# Mutating a nanobody against a NifU N-terminal domain

The target is a bacterial NIF system FeS cluster assembly NifU N-terminal domain-containing protein.

Target sequence: MYQQLIIDHNKNPRNFCKLENASHSADGYNPLCGDEITVSFIEKDSIIENIAFMGSGCAISKASASIMTSTLKGMKVEDAKALFEKFHTLATTGESTNDMGKLSVLAGVHKYPARVKCATLAWHTFQGALNNSQEIIKTE

Starting nanobody sequence: EVQLVESGGGLVQPGRSLTLSCAASGFTISGANVGWYRQAPGKQRELVAAIAGKYPNYADSVKGRFTISRDNAKNSIYLQMNSLRPEDTALYYCAAFDFATVSDYWGQGTQVTVSS

This is the structural model for those sequences.
């Protein structure tokens, strides 16, 4: 059963902290809305052992980051990459599969291109963190 | 101005049915996450039913008895409540999250009282 997840994750964000000794980190920025986030995680044996985010932004970007970190924790990196592809399809078209779980609450952004950028910022920043990018990840 | 206006509440005997309606104006519900919440005296507001994405979701206490639906042509949300129990007595609120404005909207509520 889903509650009003976007509001819950915006008001009570999960994994909203500084992650010490992170093996991967990146910064992301959405110039349209001014959303700013940092995604960091610890990878061991191709598993996302722990993941966190910090930053500021709209309710959609914060909820997306909160749900993302909760979903990716404990996941294999390859499965996280595959999930991002599915999430990108959900955010751009509204289509989901039954394995999307709580992420499906963000499907409505597909009708609003600016909101798609809010919803995907955390995921693009995660991808940047996988590469240990020192550049700011943008969702222009 | 955005408004959510609930109707259909009332006093009913246990085992009976009610249909709650929520008329939305000032925004379009077709792309929104929508739901029904309730609050009994002295208790916290709790989710009853919601539609987010394709699928409805229900609180365990109402599963199999209540049905949420949406009529995009009428810009309205409904809650069909069957086999009502005294524990269902509460003020029922319609709520929506609108992705266009990134805003959460609430109605003023409609009272449902289940008593013999």
């Amino acid at each position: 059963m889903y509650q009003q997840l976007i509001i819950d994750h915006n008001k009570n964000p999960r994994n909203f902290c500084k992650l010490e000794n992170a093996s991967h980190s990146a910064d992301g920025y959405n110039p349209l809305c001014g959303d700013e986030i940092t995604v960091s995680f610890i990878e061991k044996d191709s598993i996302i052992e722990n993941i966190a985010f910090m930053g500021s932004g709209c309710a959609i970007s914060k909820a997306s980051a909160s749900i993302m970190t909760s979903t990716l924790k404990g996941m294999k990196v390859e499965d996280a990459k595959a999930l991002f592809e599915k999430f990108h399809t959900l955010a751009t078209t509204g289509e989901s599969t039954n394995d999307m779980g709580k992420l499906s609450v963000l499907a409505g952004v597909h009708k609003y291109p600016a909101r798609v950028k809010c919803a995907t910022l955390a995921w693009h920043t995660f991808q940047g963190a996988l590469n240990n990018s020192q550049e700011i990840i943008k969702t222009e | 101005e955005v408004q959510l206006v609930e109707s259909g509440g009332g006093l009913v005997q246990p085992g009976r049915s009610l249909t709650l309606s929520c008329a939305a104006s000032g925004f379009t519900i077709s792309g929104a996450n929508v739901g029904w919440y309730r609050q009994a005296p002295g208790k916290q507001r709790e989710l009853v039913a919601a539609i987010a994405g394709k699928y409805p979701n229900y609180a365990d206490s109402v599963k199999g008895r209540f049905t949420i639906s949406r009529d995009n042509a009428k810009n309205s949300i409904y809650l069909q409540m069957n086999s009502l129990r005294p524990e269902d007595t509460a003020l029922y609120y319609c709520a929506a999250f609108d992705f266009a404005t990134v805003s959460d909207y609430w109605g003023q509520g409609t009272q449902v009282t289940v008593s013999s």

Every structure and binding outcome described here was predicted by computation, and none was measured.

## CDR3 and the target's N-terminal segment

The first candidate carried p.Asp104Asn in CDR3 of the nanobody (both chains are numbered sequentially). In the starting design, Asp104 rested against the target's Ile7.

Predicted affinity rose sharply. Asn104 kept the Ile7 contact and formed a hydrogen bond to target Gln3, which also gained one from the backbone of binder Asn33. Asparagine is about the size of aspartate, but it is neutral and can donate hydrogen bonds, which probably suited a spot between a glutamine and a hydrophobic side chain. This candidate became the parent, the design on which further mutations were made.

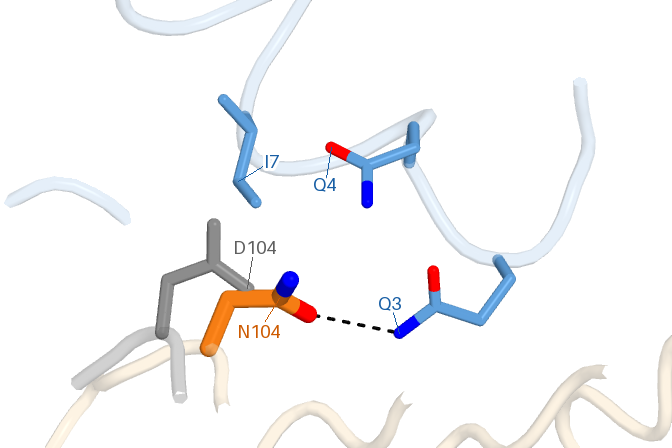
The p.Asp104Asn site, with the old side chain in gray, the new one in orange and target Gln3, Gln4 and Ile7 in blue. Each close-up shows one of several predicted models, with close polar atoms joined by dashes; the text follows the consensus of the predictions, so the two can differ.

Two positions away, p.Val102Trp replaced a CDR3 valine that lay against target Ile60 and Arg115.

The mutation was predicted to destabilize the complex severely, and Val102 was kept. The nanobody could not be placed reliably on the target, so there were no new contacts to read. The bulky indole may simply not have fitted in a space suited to valine.

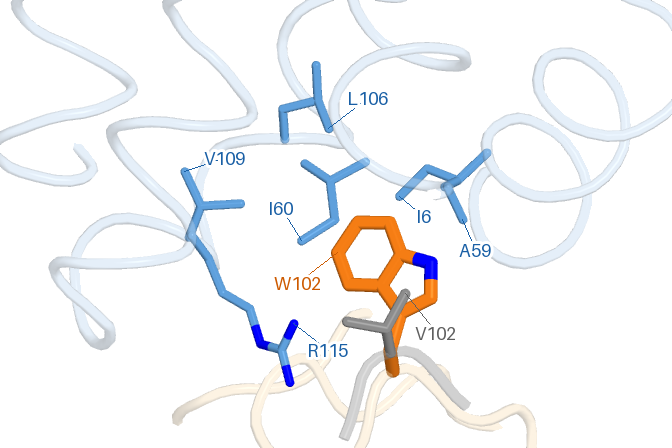
The p.Val102Trp site with target Ile6, Ala59, Ile60, Leu106, Val109 and Arg115.

The next candidate, p.Phe97Leu, changed a CDR3 ring that contacted target Ile6 and Ile7.

Predicted binding was much weaker than the parent's. Leu97 touched target Gln3 and Ile6 but no longer Ile7. Framework contacts around target Met1 and Gln3 were rearranged, and binder Ser30 lost its hydrogen bond to target Lys111. Although leucine is also hydrophobic, it apparently could not span both isoleucines as the ring had.

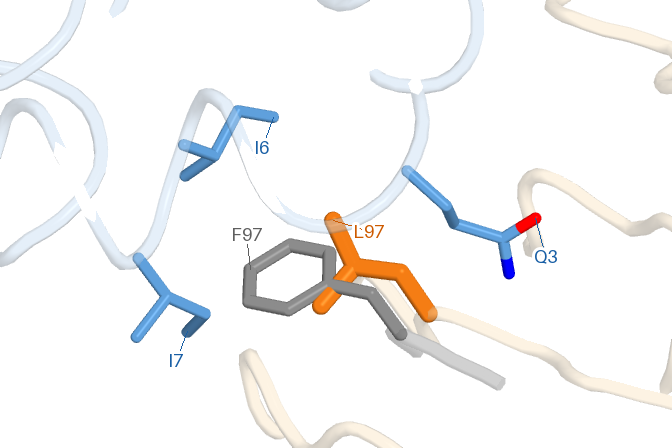
A close-up of p.Phe97Leu beside target Gln3, Ile6 and Ile7.

At the neighboring CDR3 position, p.Ala96Val enlarged an alanine that only grazed target Gln3.

Predicted affinity fell steeply. Val96 found no consistent partner on the target. Binder Val102 lost its contact with target Arg115, binder Asn104 lost target Ile7, and binder Ser30 now bonded to target Lys111 through its backbone. A branched side chain at the base of CDR3 may have shifted the loop, which is one way a residue can matter while hardly touching the target.

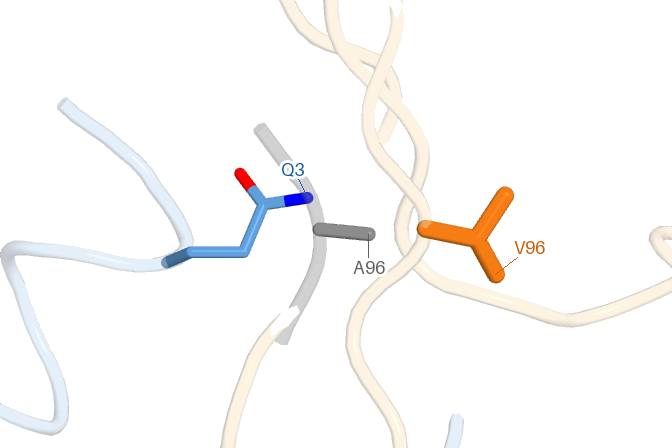
The p.Ala96Val site and target Gln3.

## CDR2, CDR3 and the target's 96–115 stretch

In CDR2, p.Tyr55Leu replaced a tyrosine that hydrogen-bonded to the backbone of target Ser96 and leaned on target Asn98.

Predicted binding was essentially unchanged, and the parent was retained. Leu55 could not make the hydrogen bond and only brushed Asn98. The tyrosine's contacts therefore seemed to add little, as often happens when water can satisfy a polar group about as well as the partner protein can.

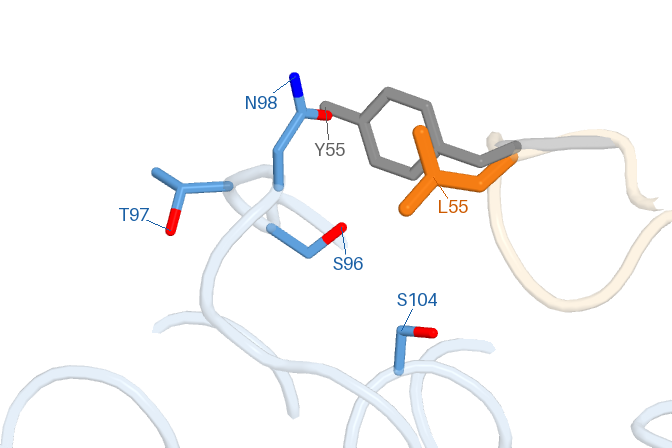
A view of p.Tyr55Leu with target Ser96, Thr97, Asn98 and Ser104.

The mutation p.Phe99Met altered a CDR3 residue whose ring sat among target Ile6, Ile60, Leu106, Gly108, Val109 and Tyr112. Its backbone hydrogen-bonded to target Arg115.

This change was predicted to diminish binding greatly. Met99 preserved the backbone bond and much of the packing but lost Ile60 and Val109, and the bond from binder Ser30 to target Lys111 disappeared. A slim, flexible side chain probably matched this largely hydrophobic pocket less well than the phenyl ring did.

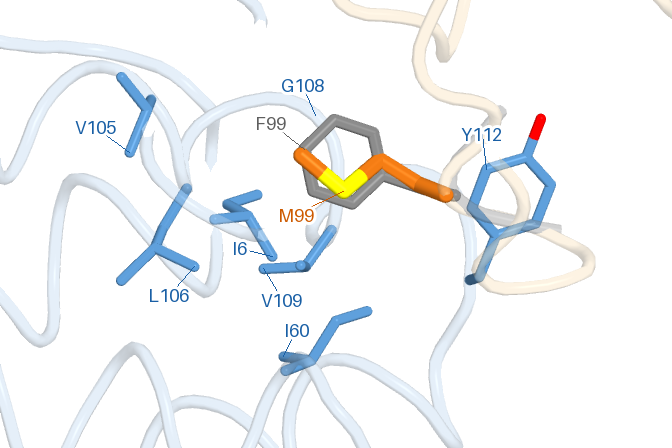
The p.Phe99Met site among target Ile6, Ile60, Val105, Leu106, Gly108, Val109 and Tyr112.

Back in CDR2, p.Ala52Val added two methyl groups to an alanine that touched target Val105.

The mutation was predicted to stabilize the complex. Val52 reached target Ser104 as well as Val105, while in the binder framework Leu47 gained a contact with target Gln3 and Trp106 gained one with target Gln4. The modest extra bulk likely filled spare room and helped the surfaces settle together. This candidate, carrying both p.Asp104Asn and p.Ala52Val, became the parent.

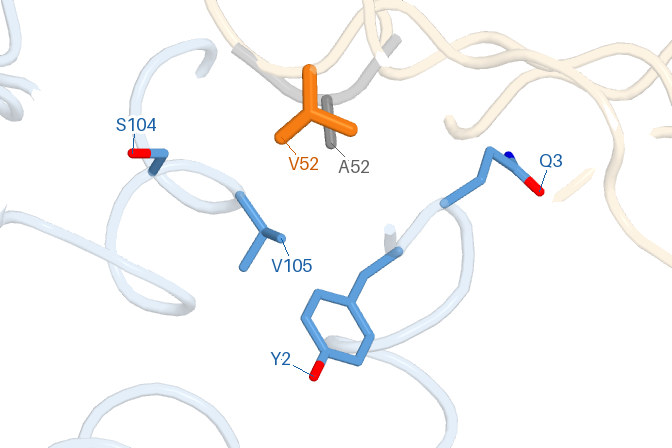
A close-up of p.Ala52Val with target Tyr2, Gln3, Ser104 and Val105.

## CDR1 and CDR2 near the target's N terminus

The next candidate introduced p.Val34Leu in CDR1, where the valine made only glancing contact with target Gln3.

Predicted affinity held about level, so the mutation was not carried forward. Leu34 was just as marginal a neighbor of Gln3. The longer side chain seemed to be tolerated without adding anything to the interface.

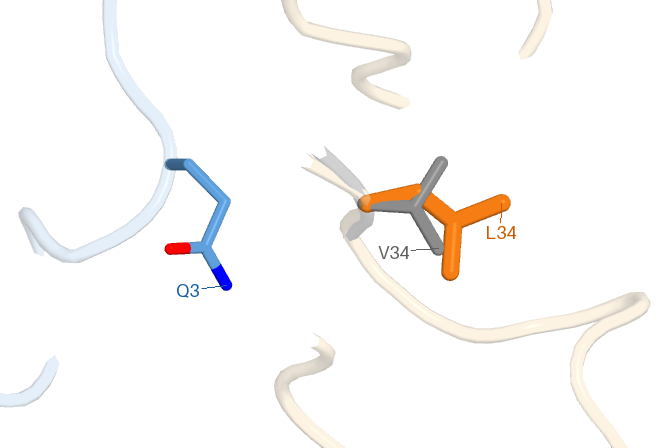
The p.Val34Leu site next to target Gln3.

With p.Ala59Phe, an aromatic ring replaced an alanine in the binder's CDR2 that scarcely reached target Met1.

Predicted binding was neither clearly stronger nor weaker, and the parent stood. Despite its size, Phe59 also only skimmed Met1. The position presumably lay too near the edge of the interface for the added hydrophobic surface to become buried.

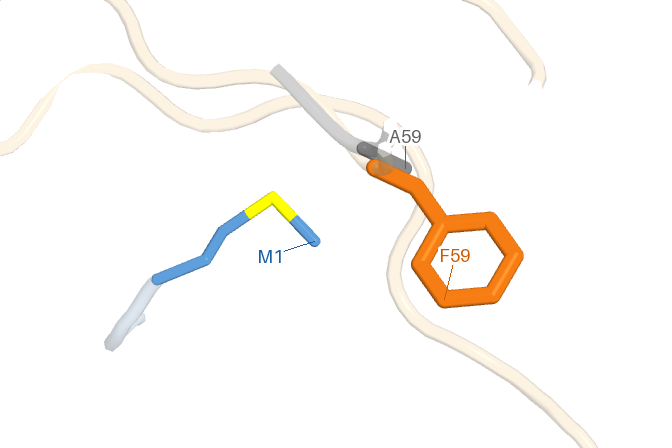
A view of p.Ala59Phe and target Met1.

The mutation p.Val52Leu lengthened the CDR2 side chain that sat against target Ser104 and Val105.

Predicted affinity fell, and Val52 stayed. Leu52 kept both contacts and added target Tyr2. New contacts also appeared between binder Tyr37 and target Met1, and between binder Lys54 and the backbone of target Thr93. However, hydrogen bonds from binder Ser30 to target Lys111 and from binder Asn33 to target Gln3 were lost, and Tyr37 switched its bond from the side chain of Gln3 to the backbone. Leucine probably overfilled the room that valine had occupied, nudging the partners out of register.

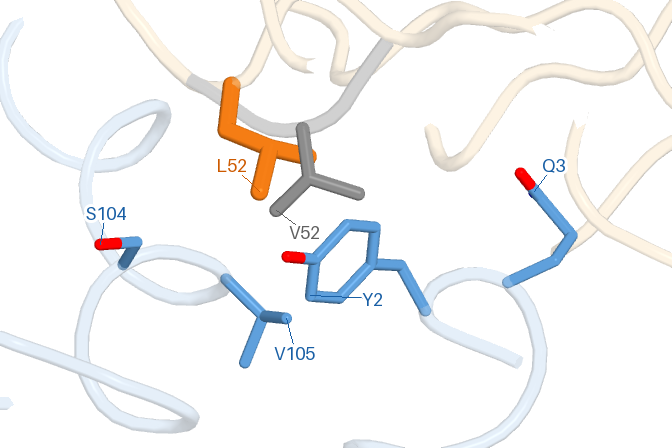
The p.Val52Leu site with target Tyr2, Gln3, Ser104 and Val105.

## The CDR3 tip beside target Tyr112

In p.Phe99Tyr, a hydroxyl was added to the CDR3 ring. In the current parent, that ring contacted target Ile6, Leu106, Gly108, Val109 and Tyr112, and the residue's backbone bonded to target Arg115.

Predicted binding was far weaker, and no trustworthy arrangement of the complex emerged. With no contacts to inspect, the cause is uncertain. A hydroxyl pushed among nonpolar side chains would need extra room and would give up its water with little in return.

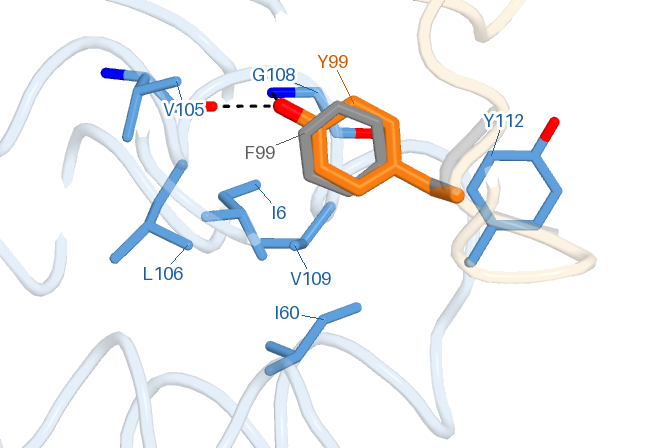
A close-up of p.Phe99Tyr with target residues including Ile6, Leu106, Val109 and Tyr112.

Next door, p.Ala100Val changed an alanine that lay against target Tyr112 and hydrogen-bonded through its backbone to target Arg115.

This was predicted to destabilize the complex substantially. Val100 retained both interactions, so the local contacts did not explain the result. Farther away, binder Leu47 lost target Met1 and Gln3, binder Ala95 picked up Gln3, and the hydrogen bonding of binder Ser30 and Tyr37 changed. The added bulk may have tilted the whole nanobody.

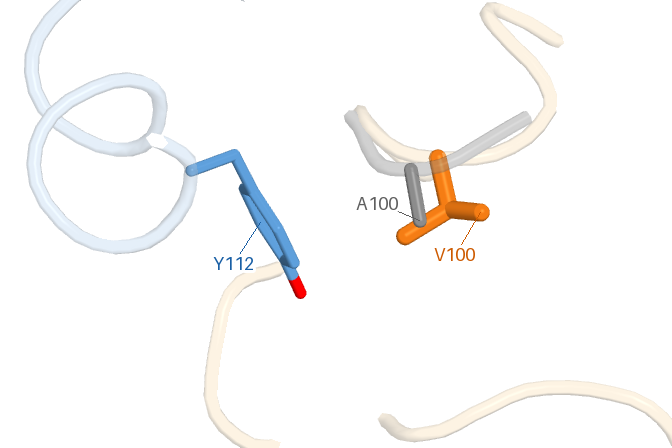
The p.Ala100Val site beside target Tyr112.

Another candidate, p.Phe99Trp, put a larger ring system in place of the phenylalanine enclosed by target Ile6, Leu106, Gly108, Val109 and Tyr112.

Predicted affinity fell by a wide margin. Trp99 kept all those contacts and the backbone bond to target Arg115, and it also reached target Ile60. Yet binder Ala100 came away from Tyr112, and binder Leu47 lost target Met1 and Gln3 as binder Tyr37 and Ala95 made new contacts there. The indole seemed to fit only at the expense of its surroundings, a reminder that touching more residues need not mean fitting better.

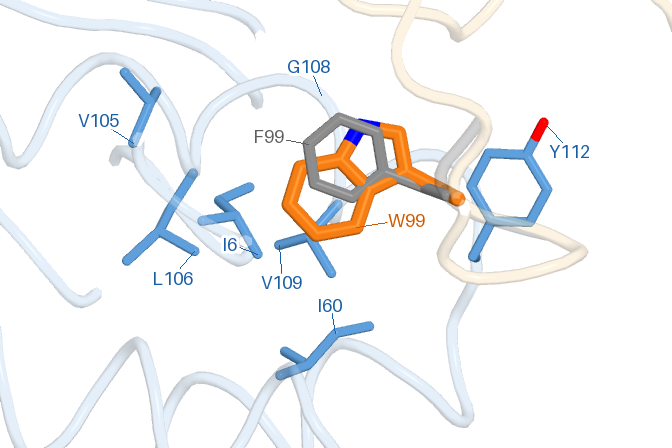
A view of p.Phe99Trp with target residues including Ile6, Ile60, Leu106, Val109 and Tyr112.

The mutation p.Phe99Pro altered both the side chain that occupied this pocket and the backbone that bonded to target Arg115.

It was predicted to diminish binding drastically, and the modelling gave no dependable binding geometry. Proline would probably leave much of the pocket empty, and its constrained backbone could distort the CDR3 tip. The parent kept Phe99.

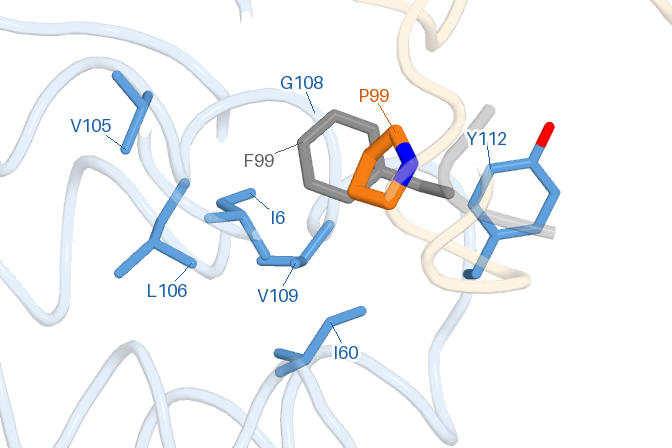
The p.Phe99Pro variant laid onto the parent's pose, with target residues including Ile6, Leu106, Val109 and Tyr112.

## The polar rim

In CDR2, p.Lys54Arg exchanged one positive side chain for another where the lysine formed a salt bridge with target Glu95.

Predicted affinity was much the same, and the mutation was not adopted. Arg54 made only faint contact with Glu95. Losing the bridge at no evident cost suggested that it contributed little, as is common for charge pairs exposed to water.

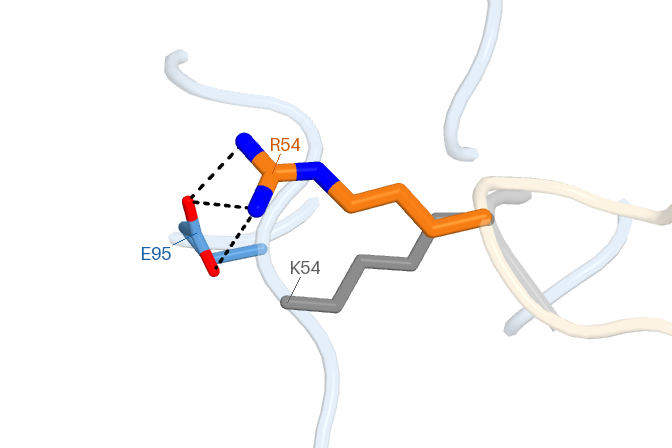
The p.Lys54Arg site and target Glu95.

In CDR1, p.Ser30Asn replaced a serine that hydrogen-bonded to target Lys111.

Predicted binding was weaker than the parent's. Asn30 hardly met Lys111, and in the binder framework Leu47 lost target Gln3 while Tyr37 gained target Met1. Asparagine can accept a hydrogen bond from lysine, but its longer side chain probably put the acceptor in a less useful place.

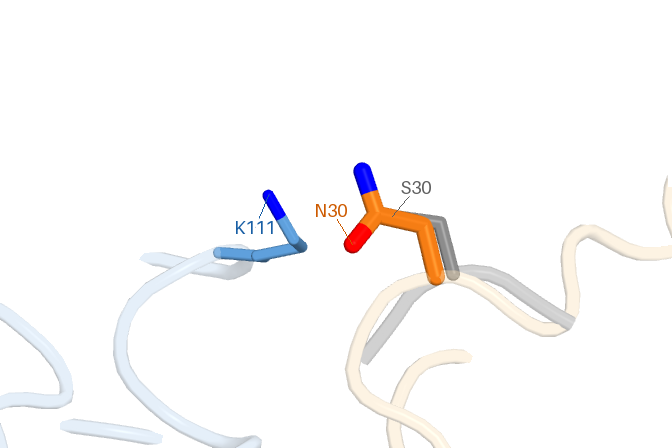
A close-up of p.Ser30Asn with target Lys111.

## The interface as a whole

The best design overall combined p.Asp104Asn with p.Ala52Val, and its predicted binding was much stronger than that of the starting nanobody.

Final nanobody sequence: EVQLVESGGGLVQPGRSLTLSCAASGFTISGANVGWYRQAPGKQRELVAAIVGKYPNYADSVKGRFTISRDNAKNSIYLQMNSLRPEDTALYYCAAFDFATVSNYWGQGTQVTVSS

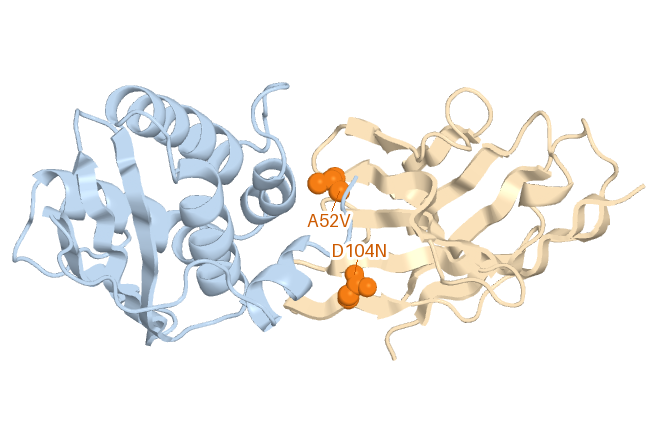
The whole final complex, with the target in pale blue, the binder in pale orange and the side chains changed by p.Ala52Val and p.Asp104Asn as orange spheres.

Against this target, the predictions favor a closely fitted hydrophobic CDR3. Binder position 99 prefers phenylalanine in the pocket formed by target Ile6, Leu106, Gly108, Val109 and Tyr112, where methionine, tyrosine, tryptophan and proline all fared far worse. Around it, the models favor binder Phe97 across target Ile6 and Ile7, a compact Val102 against target Ile60 and Arg115, and small alanines at binder positions 96 and 100. In that arrangement, the backbones of binder residues 99 and 100 both hydrogen-bond to Arg115.

The predicted gains lie beside this core: a neutral amide at binder position 104 that bonds to target Gln3, and valine, in preference to alanine or leucine, at binder position 52 against target Ser104 and Val105. Serine is favored over asparagine at binder position 30, facing target Lys111. Binder Asn33, Tyr37, Leu47, Asn57 and Trp106 hold the target's first four residues in the model, although their preferences were not tested. Binder positions 34, 54, 55 and 59 each tolerated the one substitution tried, without benefit.

The predictions argue against enlarging the small CDR3 residues, replacing the phenylalanines at binder positions 97 and 99, or adding bulk that gains a local contact while disturbing those elsewhere in the interface.